# Fitting an antibody to an acidic site on NIF3

The site on NGG1p interacting factor NIF3 posed a problem of charge and water. Its helices, strands and loops carried many acidic side chains, mixed with a few lysines and some aromatic and aliphatic surface. Covering nonpolar surface is generally favorable, but stripping water from a carboxylate is costly unless another partner takes its place. A binder had to manage both.

The target sequence: MKPTEKVKIQVYCPKSHADEVRLAIGDAGGGIIGNYTYCAFISQGKGYFLPQTGADPYLGEIGRIEEVEEVKIEFVCEKNKVKEVVKAIEKAHPYEEIPMDIFPLCNLDEFKLNEQDS

The starting antibody Fv: VH: EVQLVESGGGLVQPGRSLRLSCTASGFTFSDYFMSWVRQAPGKGLEWVAEIHYKDPKYHTEYAESVKGRFTISRDDSKSIVYLQMNSLRTEDTALYYCTRRVRSKGKGYPAGHYFMDVWGKGTTVTVSS VL: DIQMTQSPSSVSASVGDRVTITCRASQSIDYNLNWYQQKPGKAPKLLIYAAKILHSGVPSRFSGSGSGTDFTLTISSLQPEDFASYFCQQSFTKPWTFGGGTKVEME

I'll prefix heavy-chain residues with H: and light-chain residues with L:, leaving target residues bare. Numbering is sequential along each chain and follows no antibody scheme. Each candidate was built on the best design so far, the template, and compared with it. All structures and binding effects were computed rather than measured, so they could be mistaken.

## H:His59Trp/L:Phe92Asp

Basically, H:His59Trp/L:Phe92Asp pushed predicted binding downward. In CDR-H2, H:His59 had rested against Leu23, Asp27 and Tyr38 and hydrogen-bonded to Asp27. In CDR-L3, L:Phe92 had lain against Lys15 and Glu69. The candidate could not be placed reliably on the target. Tryptophan may have been too bulky, or aspartate repelled by Glu69. The starting design remained the template.

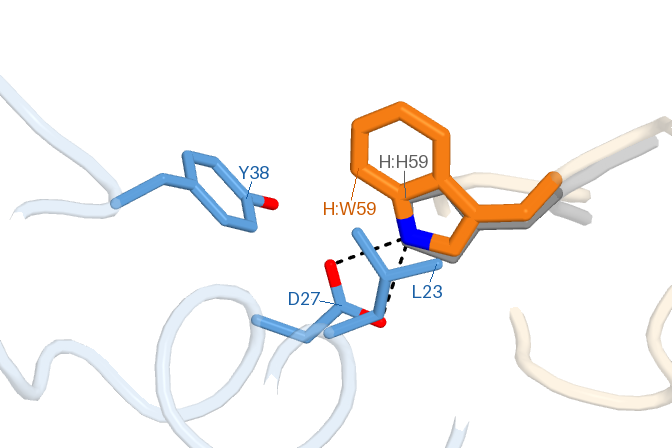
H:His59Trp, with the old side chain gray, the new one orange, and target residues Leu23, Asp27 and Tyr38 blue. Only one of the repeated predictions is pictured each time, with dashes for its possible hydrogen bonds; a bond that most other predictions lack is treated as absent in the text.

## H:Tyr109Pro/H:Ala111Gly

The short version for H:Tyr109Pro/H:Ala111Gly: better predicted binding. In CDR-H3, proline kept the tyrosine's contacts with Phe49 and Tyr95 but gave up Pro99 and a hydrogen bond to Glu70. H:Gly111, like the alanine, only grazed the target.

Nearby, new backbone hydrogen bonds joined H:Gly106 to Pro94 and H:Lys107 to Glu96 and Glu97, although H:Pro110 left Tyr95 and L:Ile53 left Tyr58. Proline restricts a backbone and glycine frees it, so together they may have reshaped the loop for this pairing. The candidate became the template.

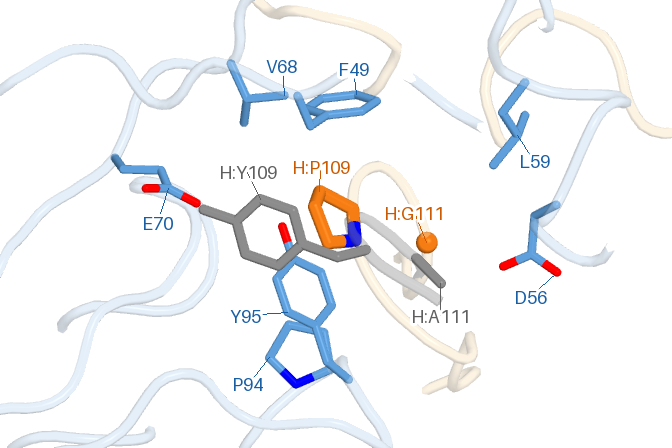
H:Tyr109Pro/H:Ala111Gly among target residues including Phe49, Glu70, Pro94 and Tyr95.

## H:Lys107Gln/H:Gly111Tyr

Grafting H:Lys107Gln/H:Gly111Tyr onto the template loosened its modelled grip. Glutamine preserved the backbone bonds to Glu96 and Glu97, and tyrosine, for all its size, only brushed the target. Losing a positive charge near two glutamates, or losing glycine's flexibility, might have mattered, but the contacts gave no clear cause. Neither replacement was kept.

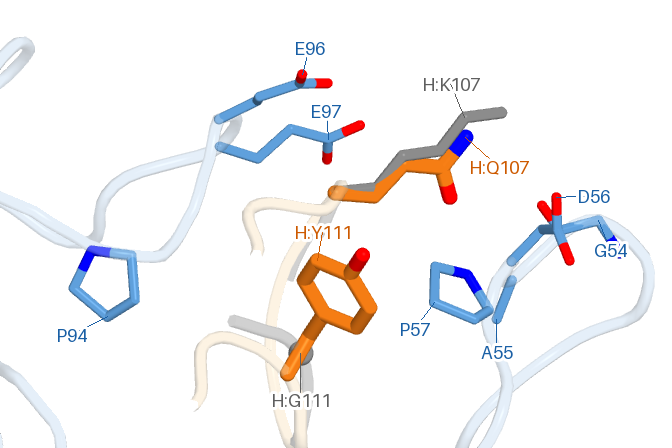
H:Lys107Gln/H:Gly111Tyr with target residues including Asp56, Pro94, Glu96 and Glu97.

## H:Gly106Arg/H:Gly108Ala

Against the target, the H:Gly106Arg/H:Gly108Ala form was predicted to perform far worse than the template. H:Gly106 had paired with the backbone of Pro94 and Glu96, while H:Gly108 had skimmed Asp56 and Tyr95. No dependable complex emerged, perhaps because this closely fitted stretch could not accommodate the added side chains. Both glycines stayed.

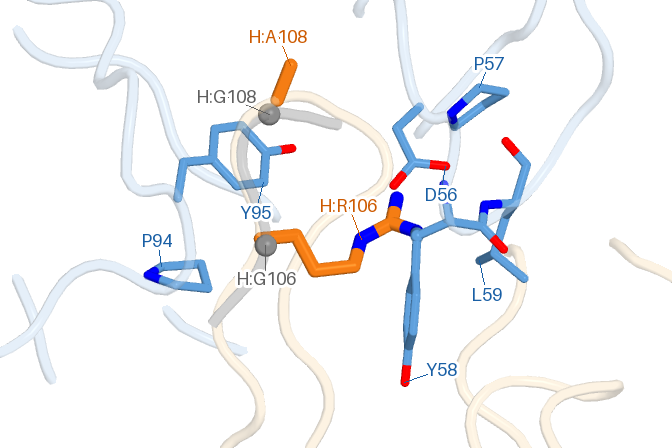
H:Gly106Arg/H:Gly108Ala with target residues including Asp56, Tyr58, Pro94 and Tyr95.

## H:His59Leu/H:Ser104Leu

Given H:His59Leu/H:Ser104Leu, the candidate was expected to fall short of the template in binding. H:Leu59 still met Leu23 but lost Asp27, having no polar group to offer it. In CDR-H3, H:Leu104 lost the serine's faint contact with Pro94, and elsewhere H:Tyr53 came away from Lys91. Either replacement could have contributed, and both were dropped.

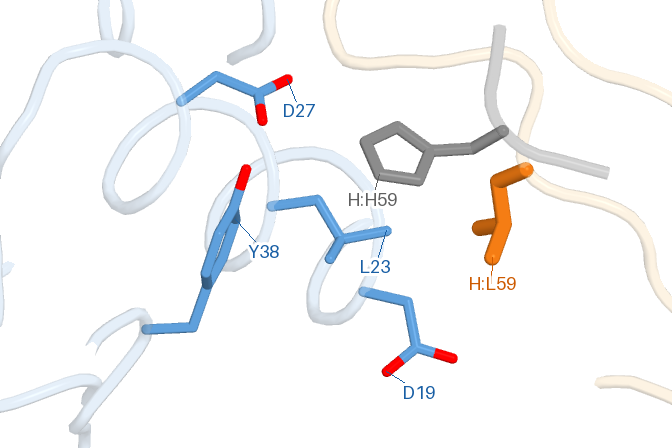
H:His59Leu beside target residues Asp19, Leu23, Asp27 and Tyr38.

## H:Arg103Gly/H:Pro109Glu

The H:Arg103Gly/H:Pro109Glu candidate's affinity was estimated to be lower than the template's. From CDR-H3, H:Arg103 had formed a salt bridge with Glu20 and a hydrogen bond to the Lys91 backbone, while H:Pro109 had sat against Phe49 and Tyr95. Neither successor held a steady contact. The antibody shifted, and H:Gly106 lost its backbone pairing. Removing a cation while adding an anion probably suited this acidic site poorly. The template stood.

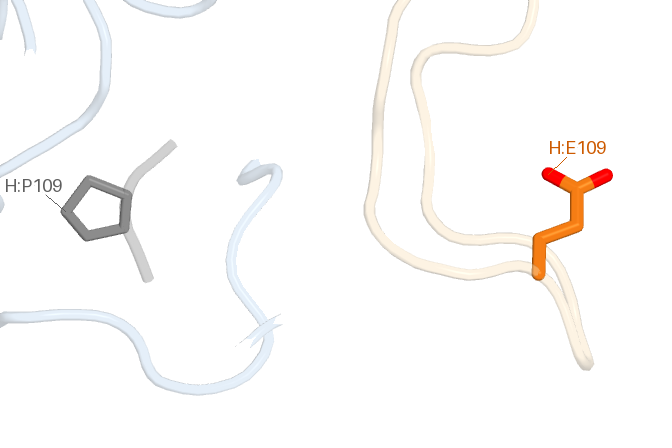
H:Pro109Glu, with the old binder laid onto the new pose and no target residue close enough to draw.

## H:Ser104Thr/L:Ser91Arg

Basically, H:Ser104Thr/L:Ser91Arg left predicted binding about where it was. Both positions stayed marginal, H:Thr104 grazing Pro94 and L:Arg91, in CDR-L3, grazing Ser16. New hydrogen bonds from H:Arg103 to the Ala92 backbone and from H:Lys107 to the Gly54 backbone brought no evident net benefit, and the template was retained.

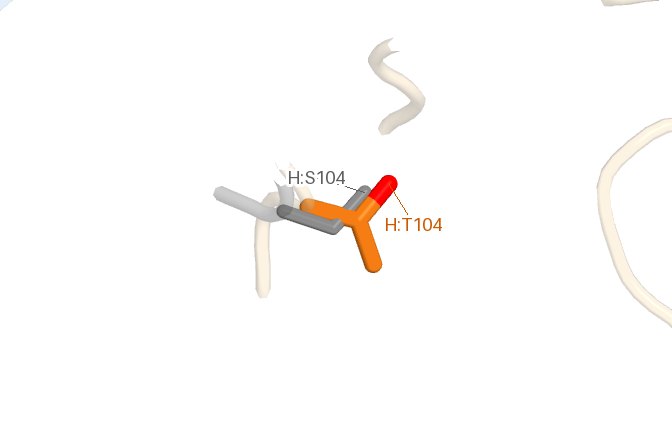
H:Ser104Thr, with no target residue near enough to show.

## H:Gly106Gln/L:Asp30Lys

The short version for H:Gly106Gln/L:Asp30Lys: far worse predicted binding. In CDR-L1, L:Asp30 had sat near the like-charged Glu69, so lysine might seem a natural fit. But the aspartate had also touched Val68 and Glu69 and hydrogen-bonded to the latter's backbone. Glutamine, meanwhile, may have disturbed the backbone pairing of H:Gly106. With no trustworthy pose, the cause stayed open, and the pair was discarded.

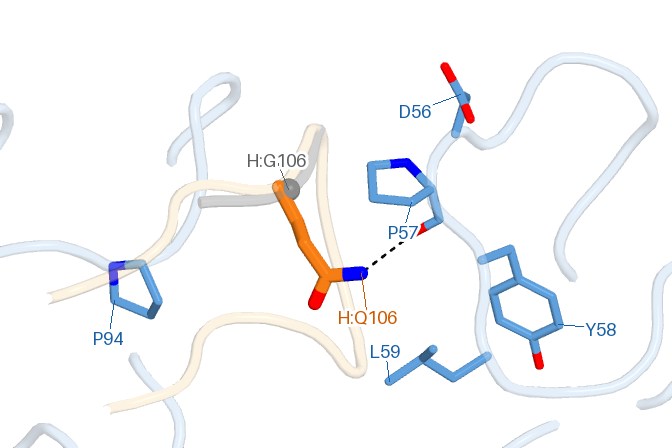
H:Gly106Gln with target residues Asp56, Pro57, Tyr58, Leu59 and Pro94.

## H:His52Asn/H:Ser104Pro

Grafting H:His52Asn/H:Ser104Pro onto the template greatly loosened its predicted grip. H:His52, in CDR-H2, had only brushed Leu23, as H:Ser104 had Pro94, yet the candidate found no convincing placement. Such light contacts hardly explained the loss. Proline may have bent CDR-H3 unfavorably, or the histidine may have had a structural role. Neither replacement went forward.

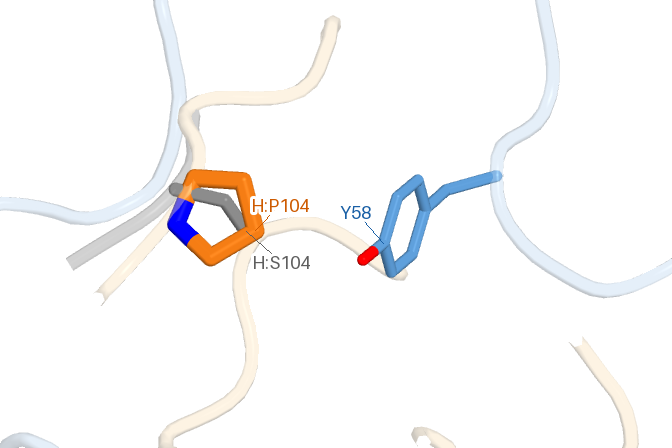
H:Ser104Pro shown with target residue Tyr58.

## H:Gly106Ser

Against the target, the H:Gly106Ser form was computed to perform on a par with the template. Serine kept the backbone bonds to Pro94 and Glu96 and added contact with Tyr58. Glycine was thus apparently not essential, and the earlier arginine and glutamine, if they were at fault, may simply have been too large. The template kept its glycine.

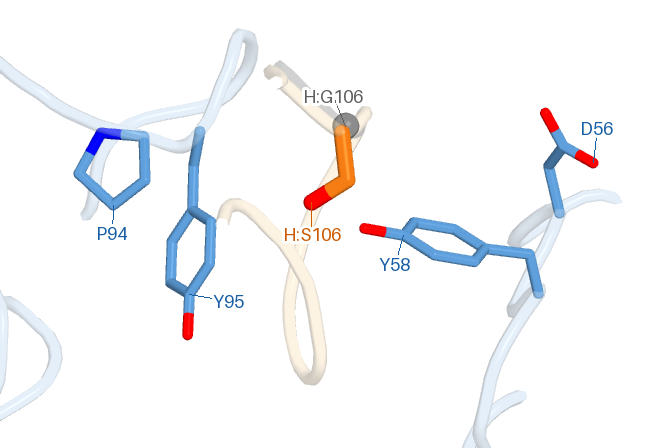
H:Gly106Ser among target residues Asp56, Tyr58, Pro94 and Tyr95.

## H:Arg103Tyr/L:Ser91Asn

Given H:Arg103Tyr/L:Ser91Asn, the candidate was expected to fall far short of the template in binding. Its position on the target was unresolved. Tyrosine could not reproduce the arginine's salt bridge to Glu20, whereas L:Ser91 had scarcely reached Ser16. That made the arginine's loss the likelier cause, though it was never tested alone. The pair was set aside.

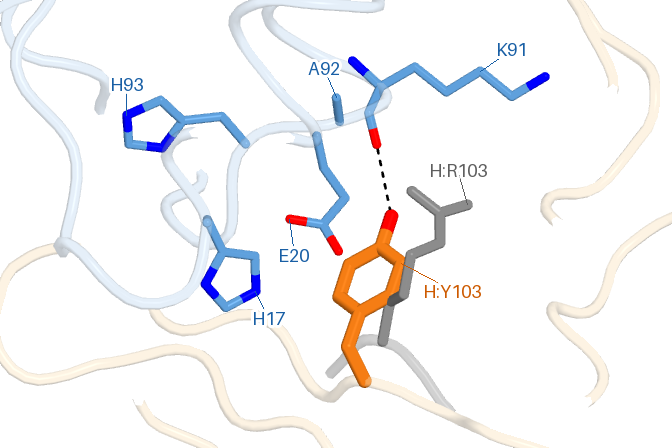
H:Arg103Tyr with target residues His17, Glu20, Lys91, Ala92 and His93.

## H:Ser104Leu/H:Gly108Pro

The H:Ser104Leu/H:Gly108Pro candidate's affinity was estimated to be below the template's. H:Leu104 still only grazed Pro94. H:Pro108 settled against Phe49 and Tyr95, but H:Pro109 lost Tyr95, and H:Lys107 lost its backbone bonds to Glu96 and Glu97. The new packing seemed to come at the expense of the loop's alignment. The template was unchanged.

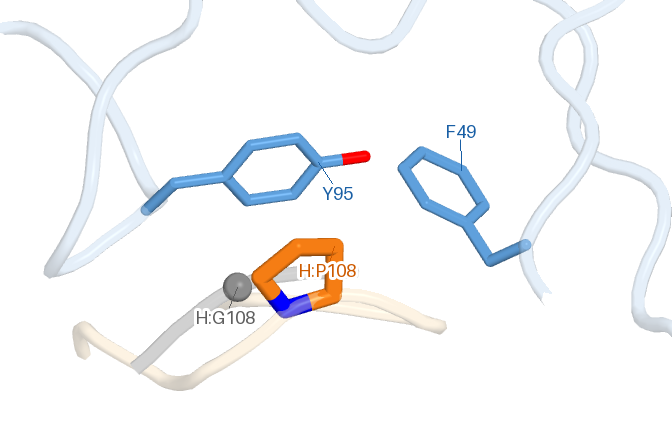
H:Gly108Pro beside target residues Phe49 and Tyr95.

## H:Pro56Ser/L:Thr93Glu

Basically, H:Pro56Ser/L:Thr93Glu pushed predicted binding upward. In CDR-L3, threonine had hardly reached Lys15, whereas glutamate formed a salt bridge with it. In CDR-H2, serine gave up most of the proline's contact with Asp27, and H:Lys57 came to rest there instead. Local charge matching plausibly helped, although neither replacement could be credited alone. Both entered the template.

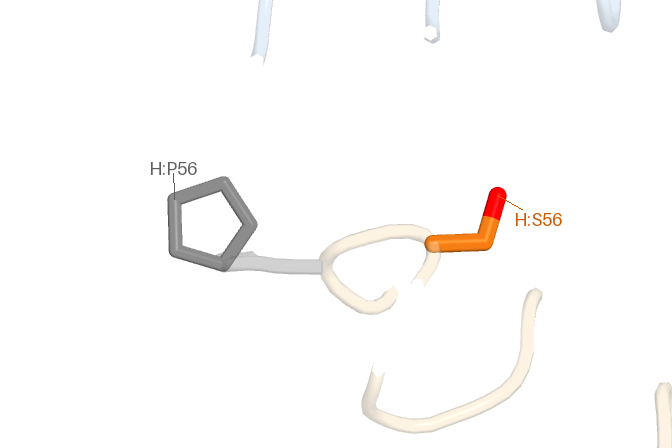
H:Pro56Ser, with the old binder superimposed on the new pose and no target residue within drawing range.

## H:Pro110Leu

The short version for H:Pro110Leu: stronger binding was expected. At this CDR-H3 position, proline had touched Phe49 and Leu59. Leucine kept both and extended to Glu66 and Val68, so its branched side chain probably covered this largely nonpolar patch more fully. Elsewhere, H:Tyr53 traded contact with Lys91 for a hydrogen bond to Glu20. This candidate became the template.

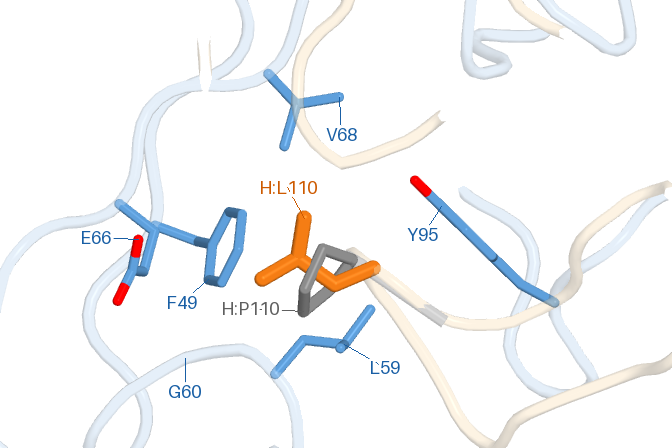
H:Pro110Leu among target residues including Phe49, Leu59, Glu66 and Val68.

## H:His59Leu

Grafting H:His59Leu alone onto the template sharply loosened its modelled grip. Leucine again retained Leu23 but lost both the packing and the hydrogen bond with Asp27. With the replacement isolated, I could infer that histidine suited this spot by serving a nonpolar neighbor and a carboxylate at once. Histidine stayed.

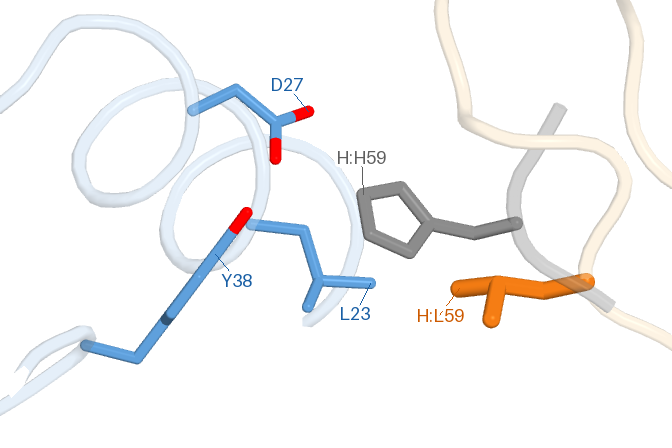
H:His59Leu with target residues Leu23, Asp27 and Tyr38.

## H:Ser104Leu

Against the target, the H:Ser104Leu form was predicted to perform worse than the template. Either residue merely skimmed Pro94, and L:Phe92 even gained a backbone hydrogen bond with Ser16, so the contacts did not explain the decline. Since threonine had been tolerated in a pair, the loop may have preferred a small hydroxyl-bearing residue here. Serine was retained.

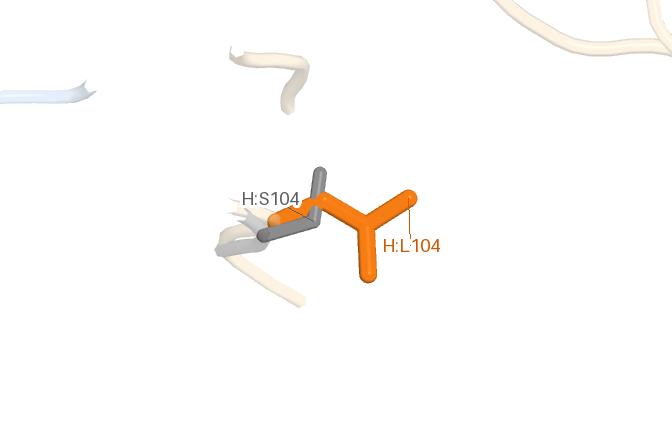
H:Ser104Leu, with no target residue close enough to appear.

## What the target asked of a binder

The best design overall was the H:Pro110Leu candidate, which also carried H:Tyr109Pro/H:Ala111Gly and H:Pro56Ser/L:Thr93Glu. Its predicted binding was far better than the starting design's, with moderate confidence in the modelled interface.

Its sequence: VH: EVQLVESGGGLVQPGRSLRLSCTASGFTFSDYFMSWVRQAPGKGLEWVAEIHYKDSKYHTEYAESVKGRFTISRDDSKSIVYLQMNSLRTEDTALYYCTRRVRSKGKGPLGGHYFMDVWGKGTTVTVSS VL: DIQMTQSPSSVSASVGDRVTITCRASQSIDYNLNWYQQKPGKAPKLLIYAAKILHSGVPSRFSGSGSGTDFTLTISSLQPEDFASYFCQQSFEKPWTFGGGTKVEME

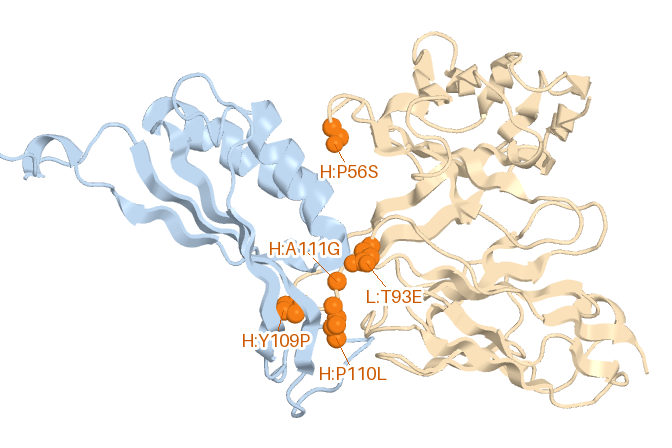
The whole final complex, with the target pale blue, the binder pale orange, and side chains that differ from the start as orange spheres.

The predictions favored a CDR-H3 that paired its backbone with the target loop at Pro94, Glu96 and Glu97. That went with glycine or serine at H:106, glycines at H:108 and H:111, and serine or threonine at H:104. Beside this stretch they favored nonpolar side chains, with H:Pro109 on Phe49 and Tyr95, and H:Leu110 reaching across Phe49, Leu59 and Val68.

Around that core, they favored a specific partner for individual charges: H:Arg103 for Glu20, H:His59 for Asp27 and L:Glu93 for Lys15. Of these, only the histidine was tested alone. L:Asp30 and L:Phe92 maintained contact around Glu69, and candidates replacing them fared worse, though always alongside another change.

They argued against bulky residues at the loop's glycines, leucine or proline at H:104, leucine at H:59, and giving up the arginine facing Glu20. Added contact was no guarantee of improvement: the favored designs extended their reach while keeping the backbone pairing and these polar partners in place.